User: Which surface of this Emiliania huxleyi U-box domain-containing protein does my nanobody cover?

Target: MAVQAEERRAAEAQGPSAAAEAPAAREEEPPADFICPITTELMIDPVMAADGHAYERTAMERWLATKSTSPMTGEALEHTFLSTIHVLRRQIREWQQARA

Nanobody: EVQLVESGGGLVQPGGSLRLSCAASGRLSRLAVMAWYRQAPGKGRELVAGITGPGLTGYADSVKGRFTISRDNAKNTLYLQMNSLRPEDTAVYYCAADRELFPPEDWENEEEYDYWGQGTLVTVSS

Computed backbone of the complex, before any changes:
């Protein structure tokens, strides 16, 4: 990592794979990819919206009850269907179990 | 609980620049939406600019092209860069925030924001 880019280090120093859970067991902040952009909390039931981004299902359902725009971009969504992101849900659960 | 503290206000001549800062006591990553508001003497508070955690921004028409909102999670600080200042920009400027995101059309609704700073005075003398 160059000196100029030190502040923009995106990855944690640890490996995020499930196989390397021992150091992450004491991590207090969840990875950014596991955080709902609407609630700023760890997702339990992550779903993909029409904008290609992940959200907590209940939060996105509340959003769509009155709006039809992307929470990330502000642009209109092509549809309002939400699909479970099974891989992400598993990754979040594995991360939580490593902390328990 | 989140506390917000503004700084950077002062006296400046028309055409000048100021940068306002809003320091947060909690993690900025836990604030899904933040905004700058201002209140001129004898007026209600009005939205100046808003920004979301992902970086979606919006500005009041009166400040577009002159003001820039930004946030720095590493420094836990929200900024407002104000250029080409005019006497009508004279106001107390407030930082506001909420833990849950709401759409840009609601950023002008003061009641959506749970956290408010005490304000910093900007005076643009003509």

Model: Mainly the target's loops around I38, T40 and P71, plus helical R62 and W63. Numbering is sequential along each chain, not an antibody scheme. All structures and binding outcomes here are computed, not measured.

User: True or false: R to N at position 27 with L to A at position 101 weakens predicted binding.

Model: In CDR1, R27 forms a salt bridge with target E29; in CDR3, L101 nestles against target I38, W63 and P71. True, it becomes far weaker. No reliable pose emerges, plausibly because charge pairing and hydrophobic bulk both disappear.

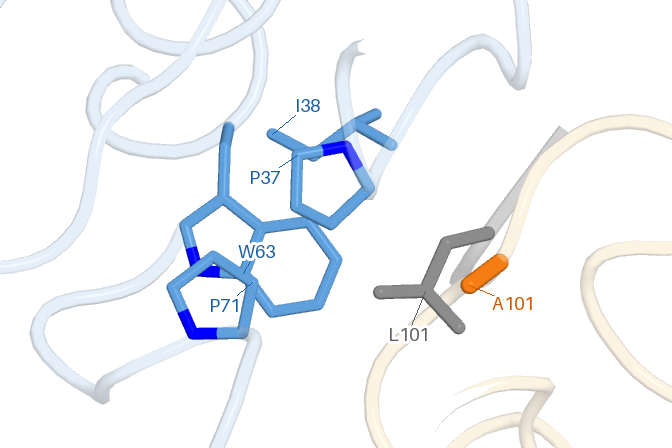
L to A at position 101 (old gray, new orange), overlaid on the earlier pose beside target I38, W63 and P71 (blue). These views use one predicted model apiece and draw its polar contacts as dashes; some don't hold up in repeat predictions, and the text doesn't count them.

User: Would you expect P to R at position 54 with L to F at position 56 to loosen the hold?

Model: These CDR2 residues rest on target M72 and T73, respectively. Yes, the predicted hold loosens. R54 hydrogen-bonds to the target's A32 and I35 backbone and F56 reaches target M72, but the pose shifts and binder R99 loses its backbone bond to target T40, perhaps outweighing those gains.

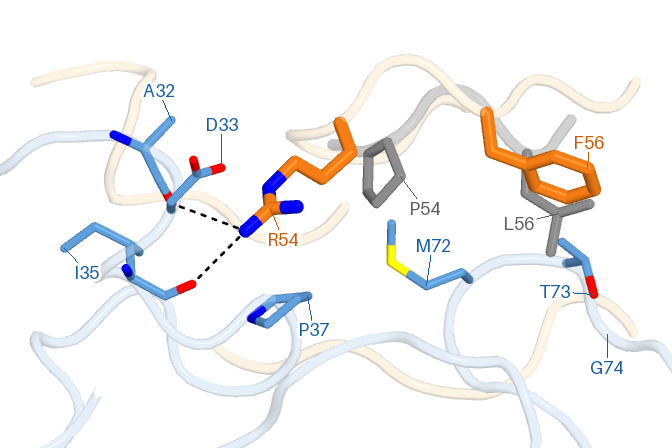
P to R at position 54 and L to F at position 56, near target I35, M72 and T73.

User: Does L to Y at position 56, with R to L at 99 and E to H at 100, weaken the interaction?

Model: L56 touches target T73, R99 bonds to target T40, and E100 meets target I38 and R62. Yes, the predicted interaction weakens greatly, leaving no dependable pose. Losing the salt bridge to R62 may contribute.

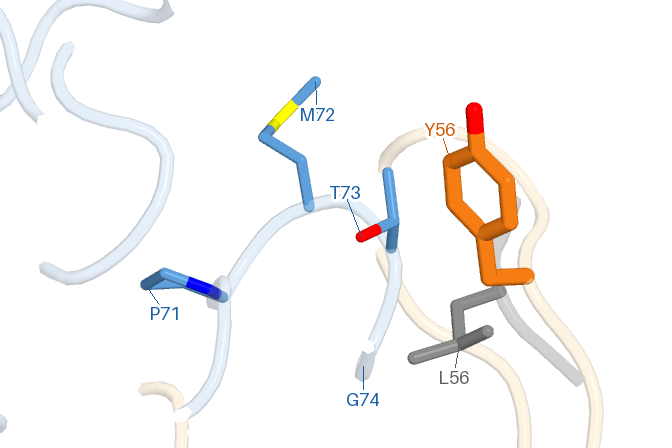
L to Y at position 56, overlaid near target M72 and T73.

User: Comment on whether L to Y at position 101 with F to V at position 102 favours binding.

Model: L101 occupies the target's I38, W63 and P71 patch, while F102 grazes that W63. The pair strongly disfavours predicted binding. Placement is uncertain; tyrosine may be too bulky here.

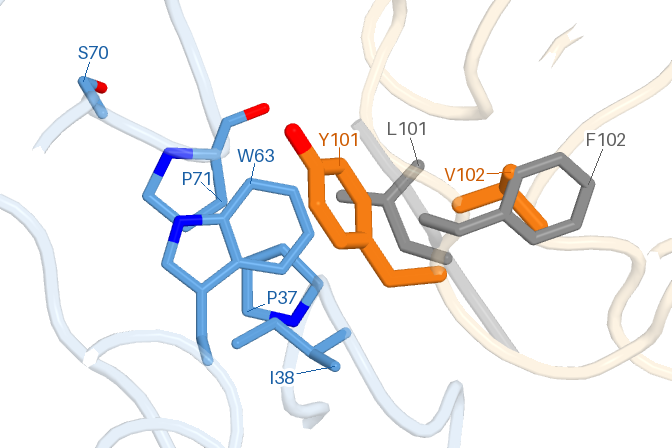
L to Y at position 101 and F to V at position 102, overlaid near target I38 and W63.

User: Should L to K at position 56 with P to E at position 103 be avoided?

Model: L56 lies against target T73, and CDR3's P103 against target W63 and K67. Yes, predicted binding drops sharply. In a shifted pose, E103 keeps those partners and hydrogen-bonds to target T69, but K56 hardly reaches T73. Charges may suit these packing sites poorly.

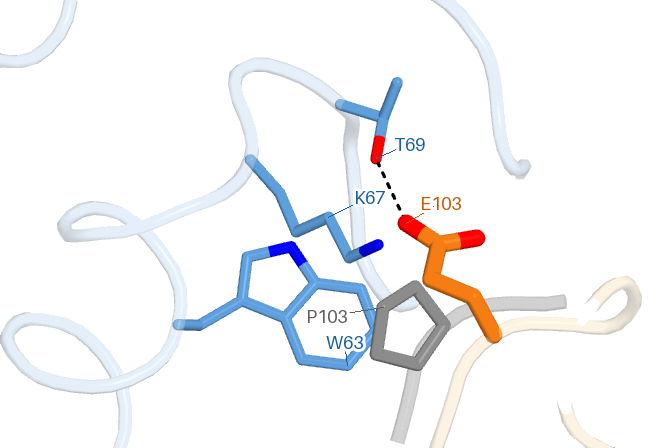
P to E at position 103, near target W63, K67 and T69.

User: True or false: P to F at position 54, P to I at 104 and D to E at 106 weaken predicted binding.

Model: P54 contacts target M72; in CDR3, P104 has no stable partner and D106 brushes target K67. False, predicted binding strengthens, and this mutant becomes the parent sequence. F54 spreads over target P37, P71 and M72, while I104 and E106 make no lasting contact. Aromatic packing is a likely, though unisolated, cause.

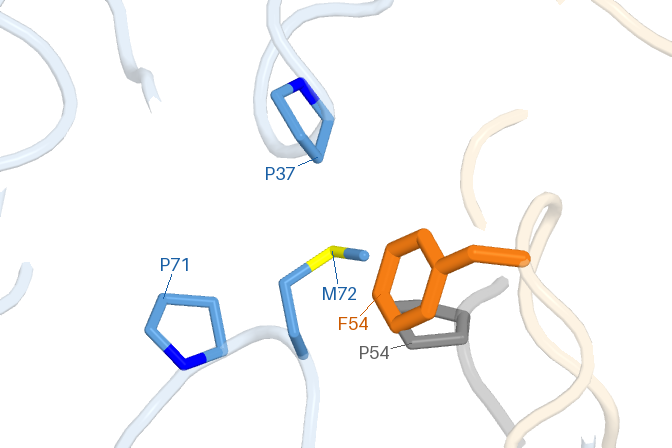
P to F at position 54, near target P37, P71 and M72.

User: Would you expect S to R at position 29 with G to L at position 53 to loosen the hold?

Model: CDR1's S29 skims target E29 and T40; CDR2's G53 has no regular partner. No, the modelled hold tightens, giving a new parent sequence. R29 only brushes target E41, and binder R27 loses its salt bridge, but L53 and binder R30 now pack against target T40, which may explain the gain.

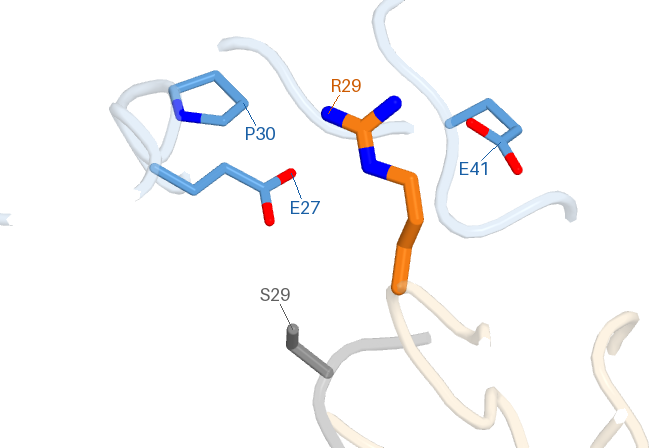
S to R at position 29, overlaid near target E27, P30 and E41.

User: Does R to S at position 29 with L to F at position 101 weaken the interaction?

Model: R29 grazes target E41; L101 sits against target I38, W63 and P71. Yes, the predicted interaction is far weaker, with no trustworthy pose. Since earlier parents carry S29, suspicion falls on the rigid ring at 101.

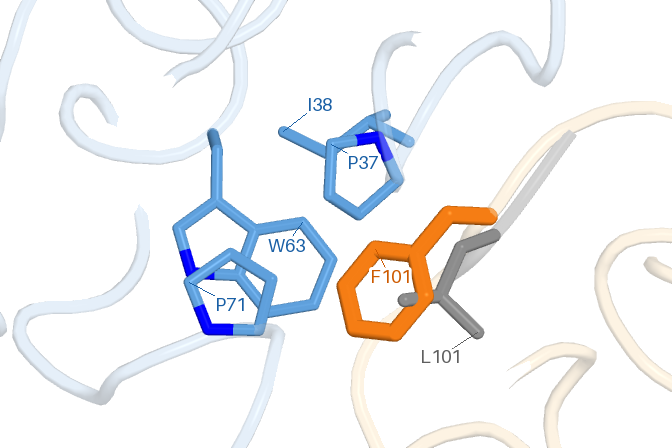
L to F at position 101, overlaid near target I38, W63 and P71.

User: Does R to A at position 30 with E to W at position 105 favour or disfavour binding?

Model: CDR1's R30 pairs with target E29 and contacts target P30, I35 and T40; CDR3's E105 pairs with target K67. It heavily disfavours computed binding. No pose is convincing, possibly because both salt bridges go.

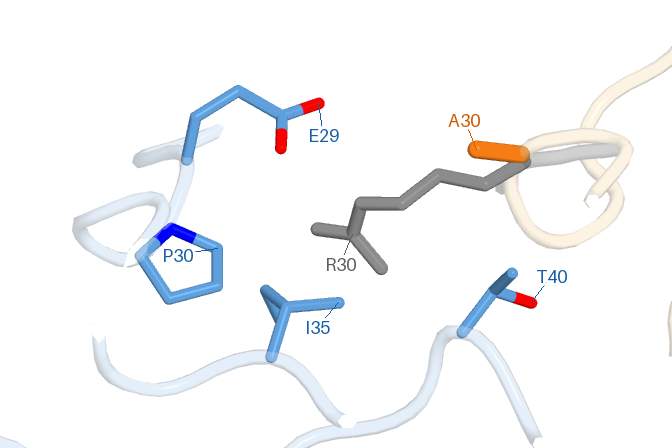
R to A at position 30, overlaid near target E29, I35 and T40.

User: Should I avoid combining R to F at position 30, R to L at 99 and L to M at 101?

Model: R30 and R99 bond to target T40, and L101 fills the hydrophobic patch. Yes, predicted binding falls steeply. Backbone bonds at 99 and 101 survive, but M101 misses target P71, and salt bridges from binder positions 30 and 105 vanish. Backbone bonding alone seems insufficient.

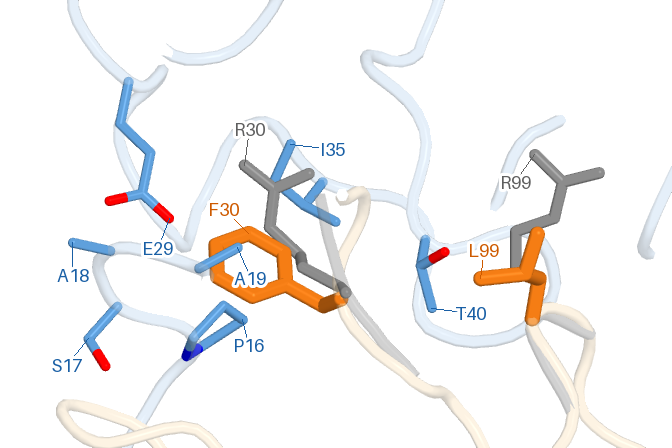
R to F at position 30 and R to L at position 99, overlaid near target E29, I35 and T40.

User: True or false: L to V at position 56, E to S at 100, P to S at 103 and E to L at 105 weaken predicted binding.

Model: Their target partners are, in order, T73; I38 and R62; W63 and K67; and K67. True, it weakens. In a different pose, the serines contribute little, while V56 meets target T73 and G74 and L105 meets target W63, T66 and K67. That packing may partly offset the lost salt bridges.

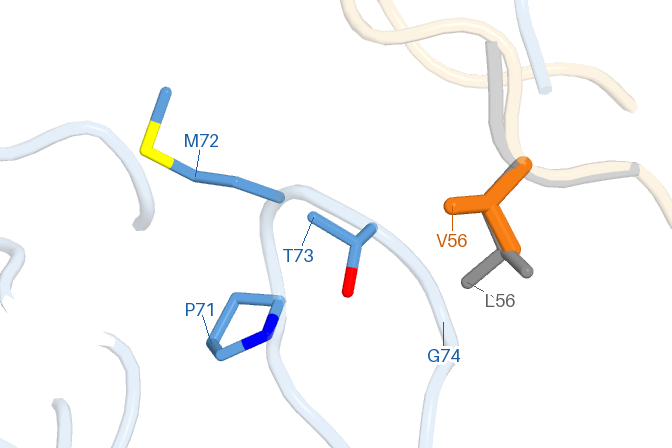
L to V at position 56, overlaid near target T73 and G74.

User: Would you expect L to S at position 56 with L to Y at position 101 to loosen the hold?

Model: L56 covers target T73, and L101 target I38, W63 and P71. Yes, the predicted hold loosens greatly, without a credible pose. Serine may supply too little bulk and tyrosine too much.

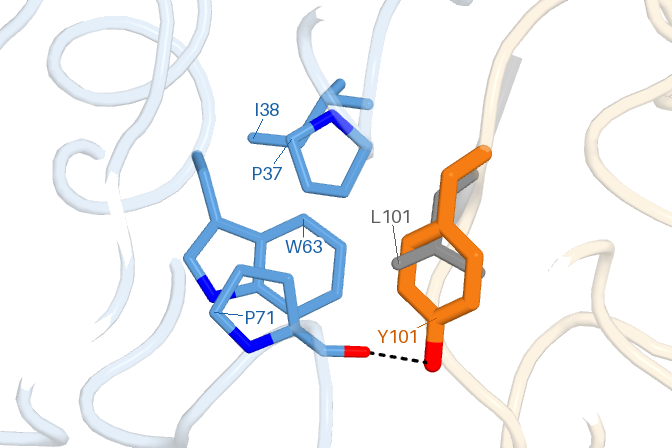
L to Y at position 101, near target I38, W63 and P71.

User: Do D to A at position 98, F to P at 102, E to D at 105 and E to S at 108 weaken the interaction?

Model: Within CDR3, D98 and E108 lack steady partners, F102 skims target W63, and E105 pairs with target K67. No, the predicted interaction tightens, making this the parent sequence. D105 keeps the salt bridge, P102 still skims W63, and S108 brushes target M1. These contacts don't explain the gain; proline might stiffen the loop.

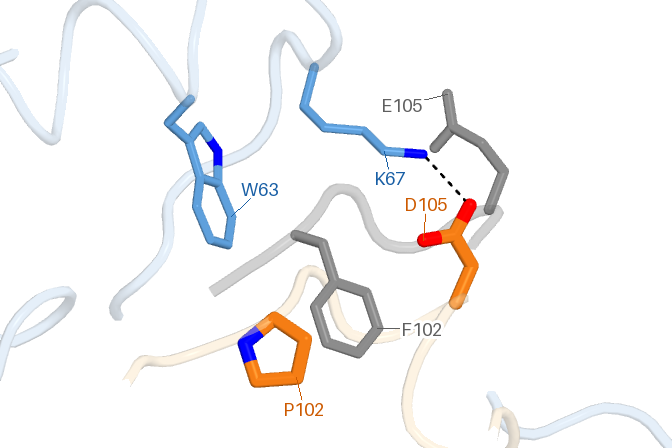
E to D at position 105 and F to P at position 102, near target W63 and K67.

User: Comment on whether A to Y at position 32, T to E at 57 and L to V at 101 favour binding.

Model: CDR1's A32 lightly touches target P37, I38 and T40; T57 and L101 bond backbone to backbone with target E6 and I38, respectively. They strongly disfavour predicted binding, and placement is unresolved. Tyrosine may crowd the interface while valine underfills leucine's site.

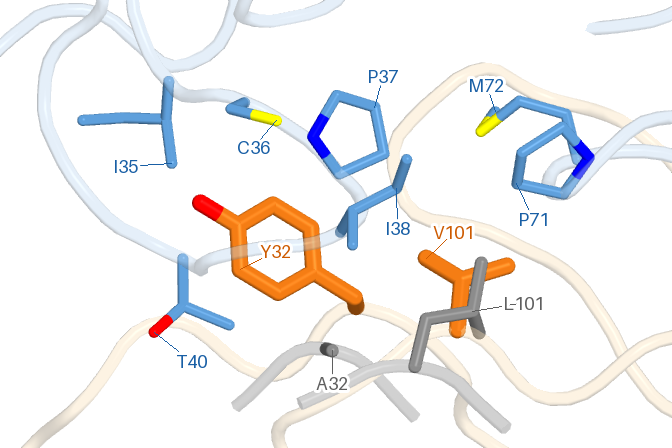
L to V at position 101 and A to Y at position 32, near target P37, I38 and T40.

User: Should T to L at position 57 with Y to N at position 59 be avoided?

Model: In CDR2, T57 bonds to target E6 and Y59 grazes the target's N-terminal segment. Not necessarily; predicted binding is about the same, and the parent sequence stays. Both contacts lapse, while binder R29 gains a salt bridge to target E41, so they may be dispensable or compensated.

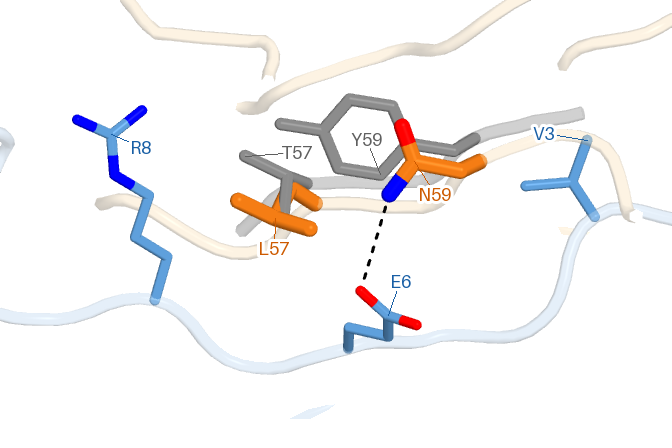
T to L at position 57 and Y to N at position 59, near target V3, E6 and R8.

User: True or false: A to S at position 32 with L to I at position 56 weakens predicted binding.

Model: Binder A32 skims target P37, I38 and T40; L56 rests on target T73. True, it becomes much weaker. S32 keeps those light contacts and I56 adds target M72, so the contacts leave this loss unexplained.

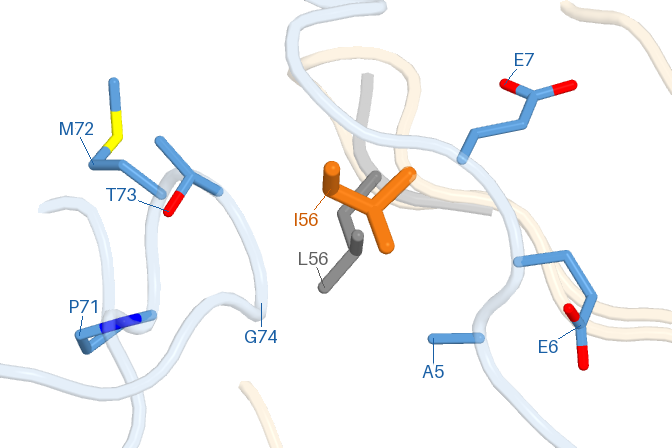
L to I at position 56, near target M72 and T73.

User: Would you expect R to Y at position 99 with P to L at position 103 to loosen the hold?

Model: R99's backbone bonds to target T40; P103 leans on target W63 and K67. Yes, the computed hold loosens severely. Y99 keeps its bond and L103 adds backbone bonds to target T66 and K67, but the pose shifts and binder E100 leaves target I38. Proline may help shape this loop.

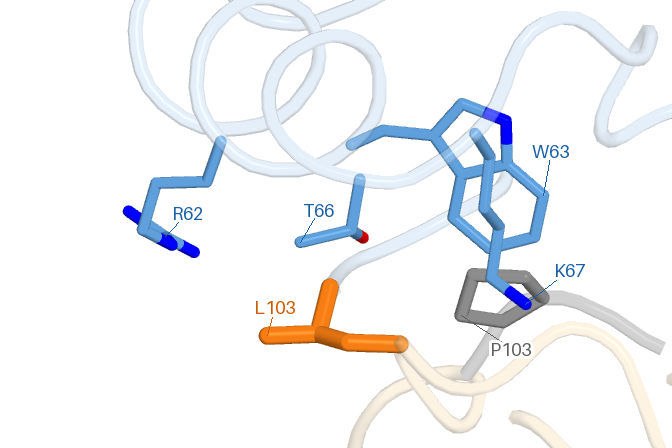
P to L at position 103, overlaid near target W63, T66 and K67.

User: Do L to Q at position 31, L to D at 53, R to K at 99 and D to T at 105 weaken the interaction?

Model: L31 and L53 graze target T40, R99 bonds to it, and D105 pairs with target K67. Yes, the predicted interaction weakens drastically, with no reliable pose. Added polarity around T40 and the missing acid could both contribute.

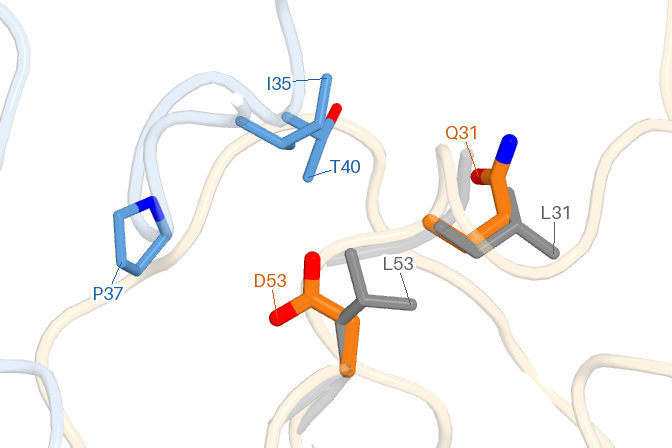
L to D at position 53 and L to Q at position 31, overlaid near target I35, P37 and T40.

User: Do P to G at position 103, D to W at 105 and S to R at 108 favour or disfavour binding?

Model: P103 contacts target W63 and K67, D105 pairs with that lysine, and S108 brushes target M1. They strongly disfavour predicted binding. The pose shifts, G103 scarcely touches its partners, and W105 and R108 find none. Added flexibility and lost charge pairing probably matter.

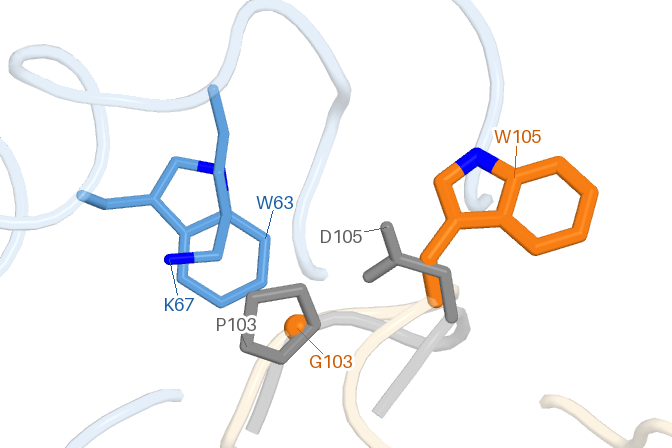
P to G at position 103 and D to W at position 105, near target W63 and K67.

User: Which design is best overall?

Model: The one carrying R29, L53, F54, A98, P102, I104, D105, E106 and S108. Its interface is confidently modelled, and its predicted binding is far better than the starting design's.

Sequence: EVQLVESGGGLVQPGGSLRLSCAASGRLRRLAVMAWYRQAPGKGRELVAGITLFGLTGYADSVKGRFTISRDNAKNTLYLQMNSLRPEDTAVYYCAAARELPPIDEWSNEEEYDYWGQGTLVTVSS

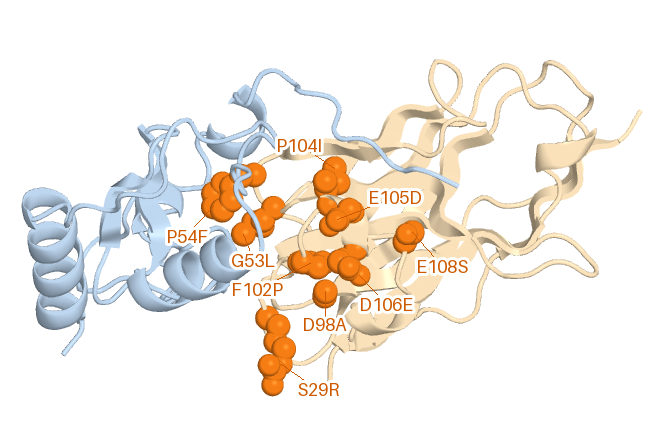
The final complex, with the target pale blue, the binder pale orange and changed side chains as orange spheres.

User: What does this target want from a binder?

Model: The predictions favour a CDR3 with leucine at 101 against target I38, W63 and P71, proline at 103 against target W63, and acids at 100 and 105 facing target R62 and K67. Binder R99 and L101 add backbone bonds to target T40 and I38. Elsewhere they favour arginine at 30 near target T40 and E41, an aromatic at 54 over target P37 and M72, and leucine at 56 on target T73.

Substitutions always come in groups here, so individual roles are inferred. Still, every mutant replacing binder L56, L101 or P103 has weaker predicted binding, even with similar side chains at 56 or 101. The predictions favour keeping those three, leaving binder A32 small, and not removing the charges at 30, 100 and 105.